The starting design is a 63-residue minibinder that rests three helices and their adjoining loops against a largely helical face of ycf54, an uncharacterized protein from Pyropia yezoensis.

Target sequence: MTTYYFALASQNFLLVQEPLEEVFRERVNYYQSNNKAIDFWLIPNPSFLEKPEMISFKNLVPKDAVAIISTNPIFINWLKLRIGYICIGQFEDNLQLSEESLNITVLTDKI

Starting binder: QERRRFSRAELRERFRAFVRDLMEELGMSRAEVIAVIREMLDMTTDPQFREVAREILRELEAQ

The predicted pose of the binder on its target:
Amino acid sequence: MTTYYFALASQNFLLVQEPLEEVFRERVNYYQSNNKAIDFWLIPNPSFLEKPEMISFKNLVPKDAVAIISTNPIFINWLKLRIGYICIGQFEDNLQLSEESLNITVLTDKI
Amino acid sequence: QERRRFSRAELRERFRAFVRDLMEELGMSRAEVIAVIREMLDMTTDPQFREVAREILRELEAQ
Repeated sequence: MTTYYFALASQNFLLVQEPLEEVFRERVNYYQSNNKAIDFWLIPNPSFLEKPEMISFKNLVPKDAVAIISTNPIFINWLKLRIGYICIGQFEDNLQLSEESLNITVLTDKI
Repeated sequence: QERRRFSRAELRERFRAFVRDLMEELGMSRAEVIAVIREMLDMTTDPQFREVAREILRELEAQ
């Protein structure tokens, strides 16, 4: 059982309006320079929102949601600092997230 | 750059909230939060962000 922390917003806000690529590139470059493994993932239409305990989050972002998740709660709080108008939370689960996640490296290759 | 910036005052307020969240929600010590902010300074080049981060560091170190 692993605790995942998340930042949640609509796909239009987070993937289109906000400069998320710049924020991710900054973090990925830092991790690579320090030999740290990537510990965060981008999940469109995250299935964890269907859990009963997530109903309040589902109501806040009812359509076309996207989450950034991590096992590092400091990183998720840092995203809240850097990006306005996101909500954060957590859930416990085992590891089935790789099937839903987008490749972060592909996102950081865009300007 | 597209305009999605906070004003200096807004960023300062958000930074203080970030510190409170780390200490109160995550149980971090002042020394641990200072280390996190120093790591953020190593990571980002945004001048306004860096200036506010240094202000927050000074406040934390003065306590």

The binder's first helix lays F15, F18, L22 and L26 along target P73, I74, N77, W78 and L81. Its second helix reaches target R27, Y30, I74 and W78, while F49 in the third meets target L81 and R82. All structures and binding effects described here are computed predictions, not laboratory measurements. Each variant is built on and compared with the template, the best design so far, and substitutions always refer to the binder.

## Variant 1: positions 6, 15 and 22

F6→Q/F15→M/L22→Q sharply decreases predicted affinity. Loop residue 6 leaves target I83 and G84, and Q22 hydrogen-bonds to target N77 but gives up I74, while M15 still touches target L81. The loss of nonpolar packing is a plausible cause, although the substitutions cannot be separated.

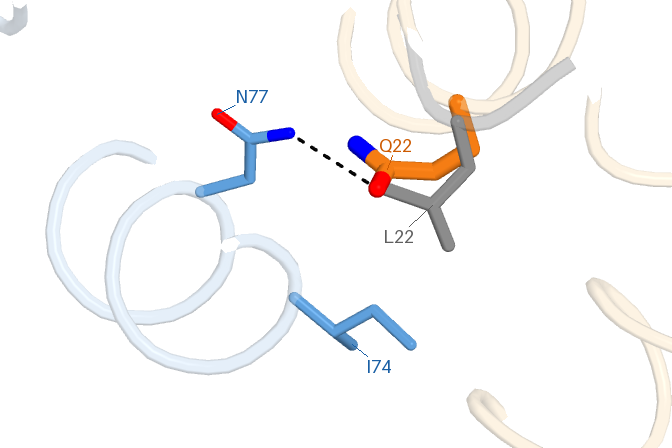
L22→Q beside target I74 and N77, with the old side chain gray, the new one orange and target residues blue. The close-ups each come from a single predicted structure, whose polar contacts are dashed; a bond that most other predictions lack is treated as absent in the text.

## Variant 2: positions 14 and 44

With R14→I/T44→R, predicted affinity decreases steeply. In the first helix, I14 trades a hydrogen bond to the target K80 backbone for packing against W78 and L81. Loop residue R44 forms a salt bridge with target E26 but approaches the like-charged R82, and the binder shifts. Either the missing bond or the repulsion could contribute.

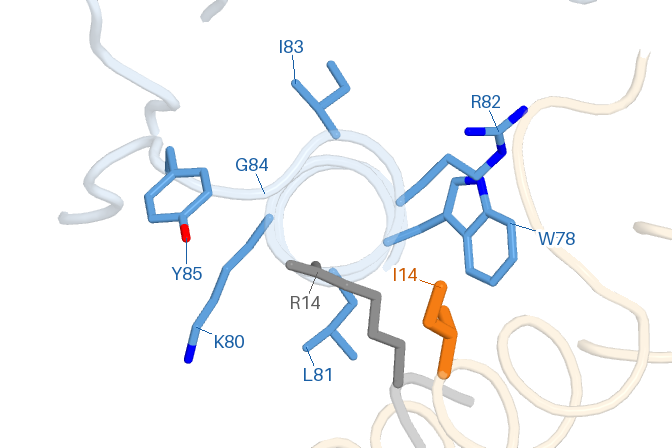
R14→I with target W78, K80, L81 and neighbouring residues.

## Variant 3: positions 4 and 36

R4→N/V36→Y leaves predicted affinity essentially unchanged. In the N-terminal loop, N4 exchanges a salt bridge with target E18 for a hydrogen bond to the I83 backbone. Binder Y36 keeps target I74 and reaches W78 and R27, but hydrogen bonds from binder R14 and E39 disappear, perhaps offsetting the gain.

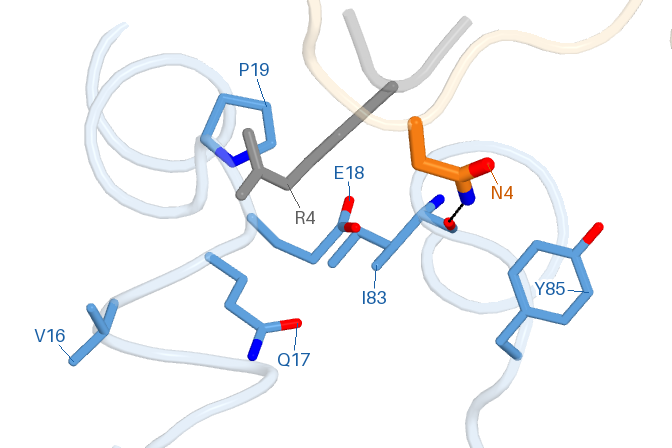
R4→N near target E18, P19, I83 and Y85.

## Variant 4: positions 1, 40 and 42

Predicted affinity holds steady under Q1→R/M40→I/D42→M. The previously free terminus meets target P19, and in the second helix I40 preserves contact with target W78 while M42 settles against target Y30. The added packing brings no net benefit, and binder R4 loses its salt bridge.

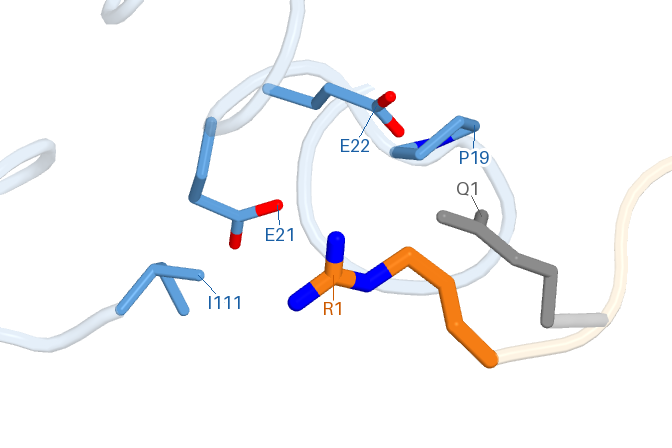
Q1→R near target P19, E21, E22 and I111, with the old binder overlaid on the new pose.

## Variant 5: positions 4 and 43

R4→S/M43→I increases predicted affinity, and this variant becomes the template. In the second helix, I43 retains target R27 and Y30 and adds E26, while binder D42 closes onto Y30. S4 forfeits the salt bridge to target E18, which thus appears dispensable. Branched isoleucine may fit better than flexible methionine, but its effect is not isolated.

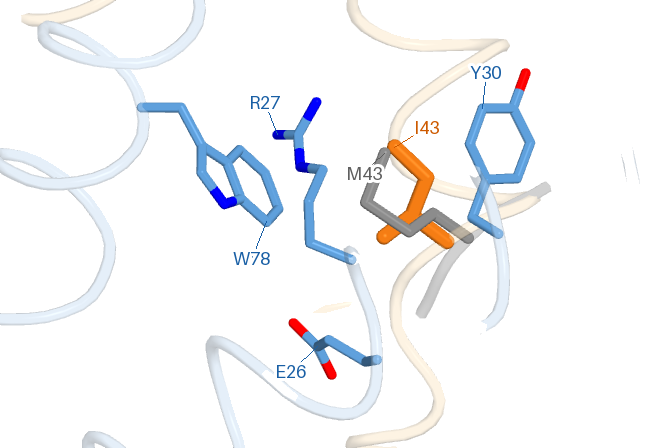
M43→I among target E26, R27, Y30 and W78.

## Variant 6: positions 40, 44 and 51

M40→I/T44→A/E51→D makes little difference to predicted affinity. A44 cannot make threonine's hydrogen bonds to target E26 and R82, but binder T45 now bonds to E26 and may compensate. I40 still lies against target W78, and position 51 has no lasting target contact with either acid.

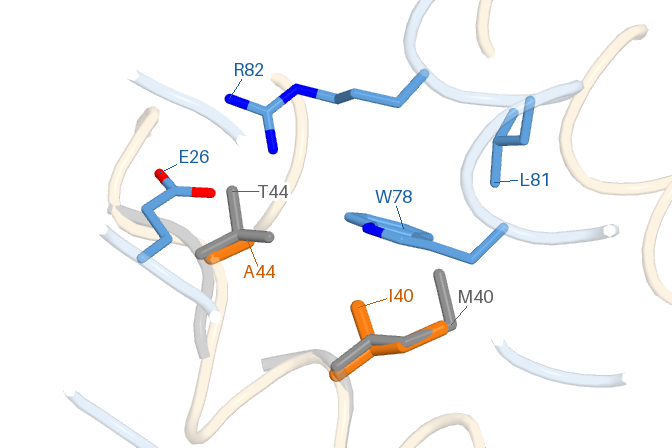
T44→A and M40→I with target E26, W78, L81 and R82.

## Variant 7: positions 6, 18 and 49

A large decrease in predicted affinity follows F6→W/F18→N/F49→V. Binder F18 spans target N77, W78 and L81, whereas N18 holds only L81, bonding to its backbone. The shorter V49 keeps target R82 but loses L81, W6 only grazes target P19, and the binder moves. Removing both rings from the hydrophobic centre probably undermines its seating.

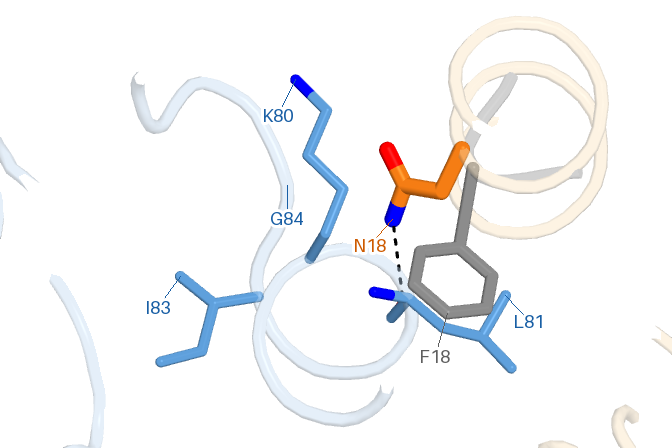
F18→N near target K80, L81, I83 and G84, with the old binder overlaid on the new pose.

## Variant 8: positions 28, 42 and 45

After M28→I/D42→I/T45→N, predicted affinity is about the same. Each new side chain inherits the old role: I28 touches target I74, I42 leans on target Y30, and N45 stays at the margin of target E26. These sites around the second helix appear tolerant.

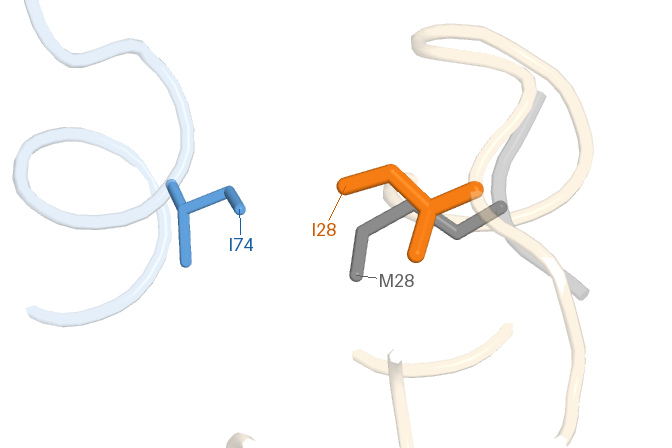
M28→I beside target I74.

## Variant 9: positions 2, 21 and 40

Predicted affinity increases with E2→P/D21→A/M40→S, and all three substitutions enter the template. The contacts do not explain the gain. A21, in the first helix, loses a salt bridge to target K80, S40 largely withdraws from target W78, and P2 merely brushes target E22. Alanine favours helices more than aspartate does, which might help.

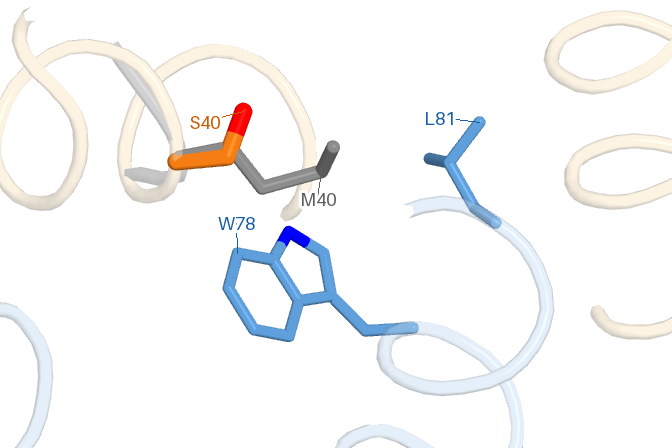
M40→S beside target W78 and L81.

## Variant 10: positions 6, 15 and 43

F6→D/F15→V/I43→F decreases predicted affinity. D6 lets go of target G84, while the smaller V15 still reaches target L81. F43 gains target W78 at the expense of E26, and binder D42 parts from target Y30. The ring may crowd this site, though reduced nonpolar surface at 6 and 15 could matter as much.

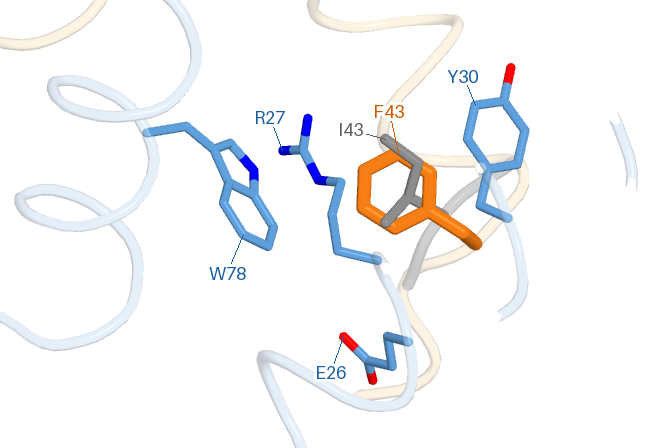
I43→F among target E26, R27, Y30 and W78.

## Variant 11: positions 5, 6 and 49

Under R5→N/F6→H/F49→E, predicted affinity decreases. Neither N5 nor H6 engages the target consistently. E49 forms a salt bridge with target R82 but abandons the ring's packing on L81 and R82, suggesting that a charge pair is a poor replacement for hydrophobic cover here.

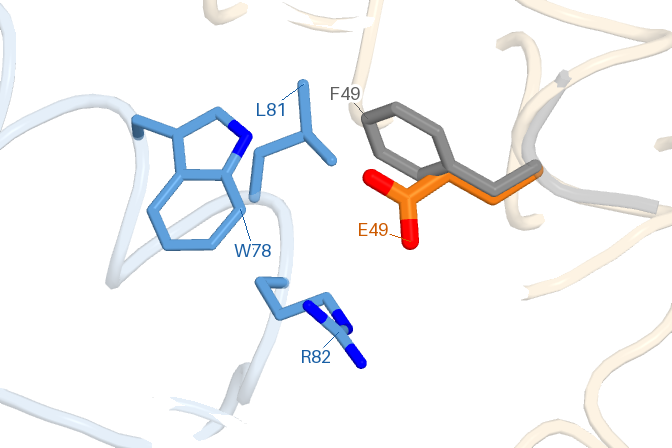
F49→E with target W78, L81 and R82.

## Variant 12: positions 2, 43 and 49

P2→Y/I43→D/F49→W greatly decreases predicted affinity. Y2 gains contact with target P19 and E22, and W49 keeps phenylalanine's partners. D43 pairs with target R27 but no longer packs against E26 or R27, and binder T44 loses its bond to E26. An acid so near target E26 is a likely liability, although tryptophan's bulk may also count.

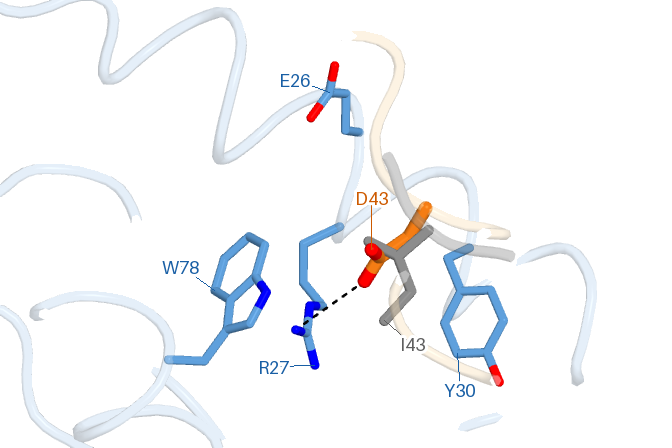
I43→D among target E26, R27, Y30 and W78.

## Variant 13: positions 28 and 43

M28→A/I43→M has no appreciable effect on predicted affinity. A28 releases target I74 and M43 releases target E26, while the binder's N-terminal loop finds new contacts. Since restoring methionine is tolerated here, the earlier gain cannot safely be assigned to isoleucine alone.

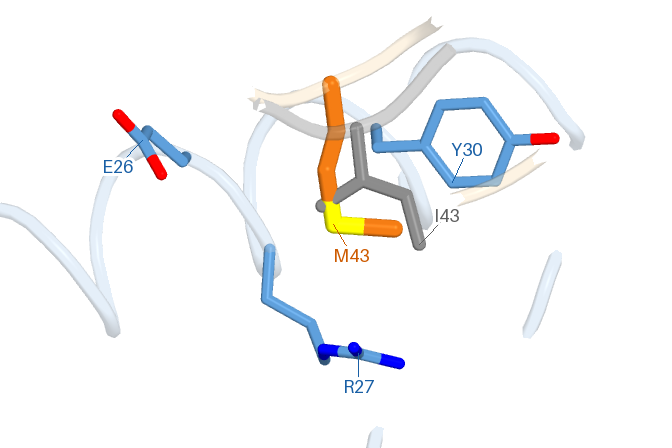
I43→M beside target E26, R27 and Y30.

## Variant 14: positions 42 and 44

Predicted affinity stays level with D42→E/T44→A. E42 rests on target Y30 as aspartate does, A44 loses the hydrogen bond to target E26, and binder R3 gains a salt bridge to target E22. The threonine hydroxyl again seems nonessential.

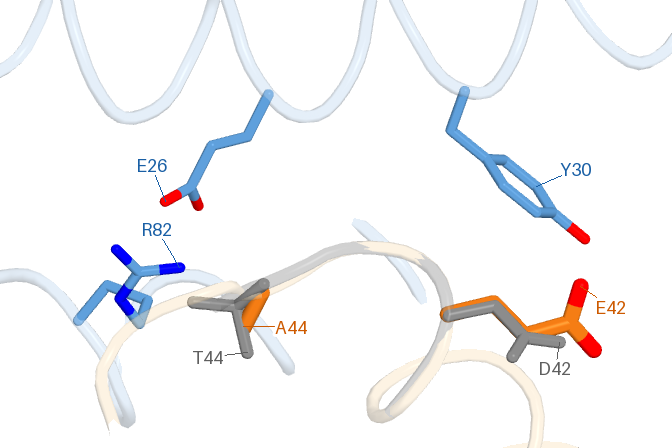
T44→A and D42→E with target E26, Y30 and R82.

## Variant 15: positions 11, 42 and 49

L11→Y/D42→E/F49→L slightly increases predicted affinity and is carried forward as the template. In the first helix, Y11 turns a glancing contact with target L81 into packing, and L49 adds target W78 to L81 and R82. E42 remains on target Y30. Fuller coverage of the hydrophobic patch may account for the small gain.

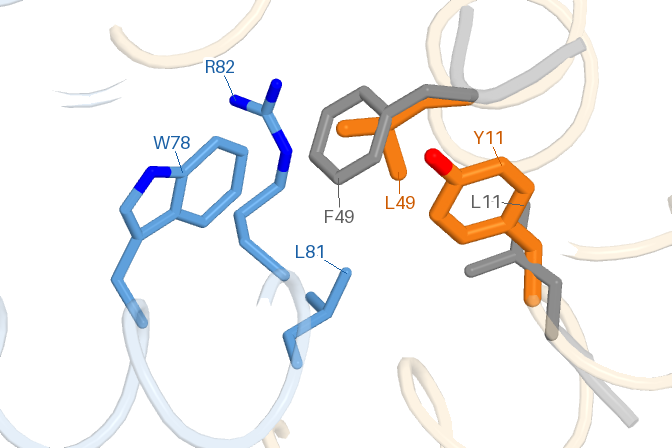
F49→L and L11→Y against target W78, L81 and R82.

## Variant 16: positions 4 and 26

S4→V/L26→K is roughly neutral for predicted affinity. V4 only skims target P19 and E22, and K26 gives up leucine's packing on target P73 and I74. This end of the first helix may be exposed enough to accept a charge, or a new salt bridge from binder R5 to target E22 may compensate.

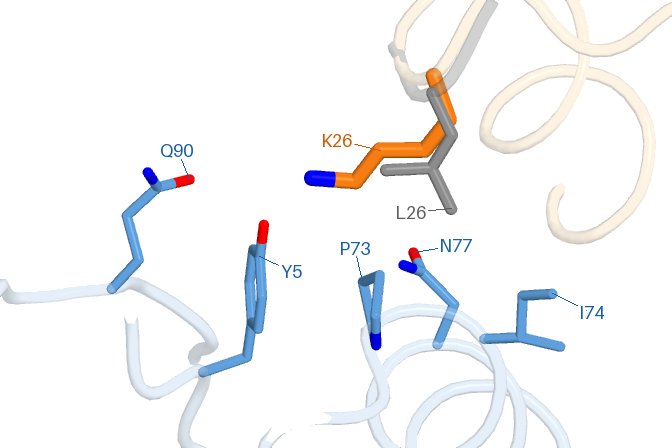
L26→K near target Y5, P73, I74, N77 and Q90.

## Variant 17: positions 3, 40 and 42

With R3→S/S40→Y/E42→F, predicted affinity scarcely moves. Y40 extends beyond target W78 to I74 and hydrogen-bonds to R27, F42 keeps target Y30, and S3 hardly engages. Contacts lost by binder T44 and L49 may cancel what the larger tyrosine adds.

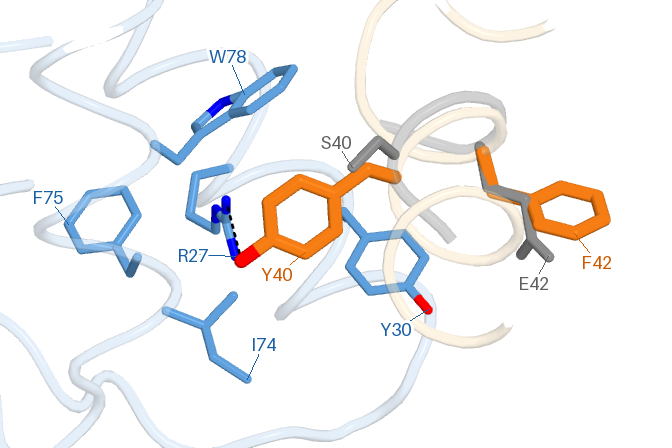
S40→Y and E42→F with target R27, Y30, I74, F75 and W78.

## The final design and what the predictions favour

The best design is variant 15, which carries E2→P/R4→S/L11→Y/D21→A/M40→S/D42→E/M43→I/F49→L. Its predicted affinity is far above that of the starting design, and its interface is modelled with confidence.

Final binder: QPRSRFSRAEYRERFRAFVRALMEELGMSRAEVIAVIRESLEITTDPQLREVAREILRELEAQ

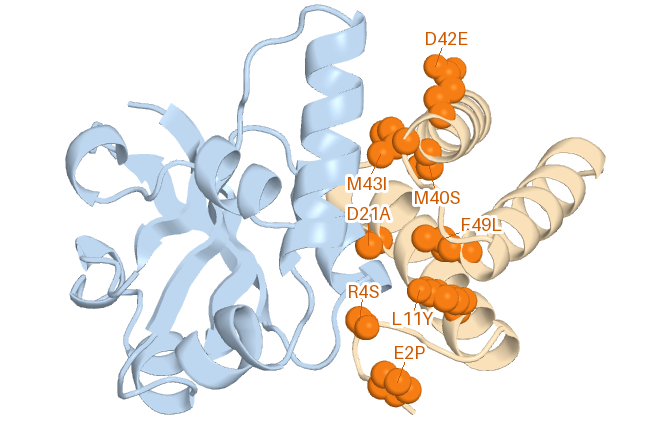
The final complex, with the target pale blue, the binder pale orange and side chains that differ from the start as orange spheres.

The predictions favour hydrophobic cover over target I74, W78 and L81. The binder supplies it through aromatic residues at 11, 15 and 18, leucine at 22, and leucine or phenylalanine at 49, with R14 bonding to the adjacent target backbone. Against target R27 and Y30, a medium nonpolar residue such as isoleucine or methionine is preferred at binder position 43. Positions 4, 28, 40 and 42 accept varied side chains.

Because the substitutions come in groups, the liabilities are inferred: polar or charged residues at binder positions 18, 22, 43 and 49, replacement of F6 or R14, and arginine at 44 beside target R82. The predictions favour keeping the nonpolar core intact over trading any central part of it for a new salt bridge or hydrogen bond.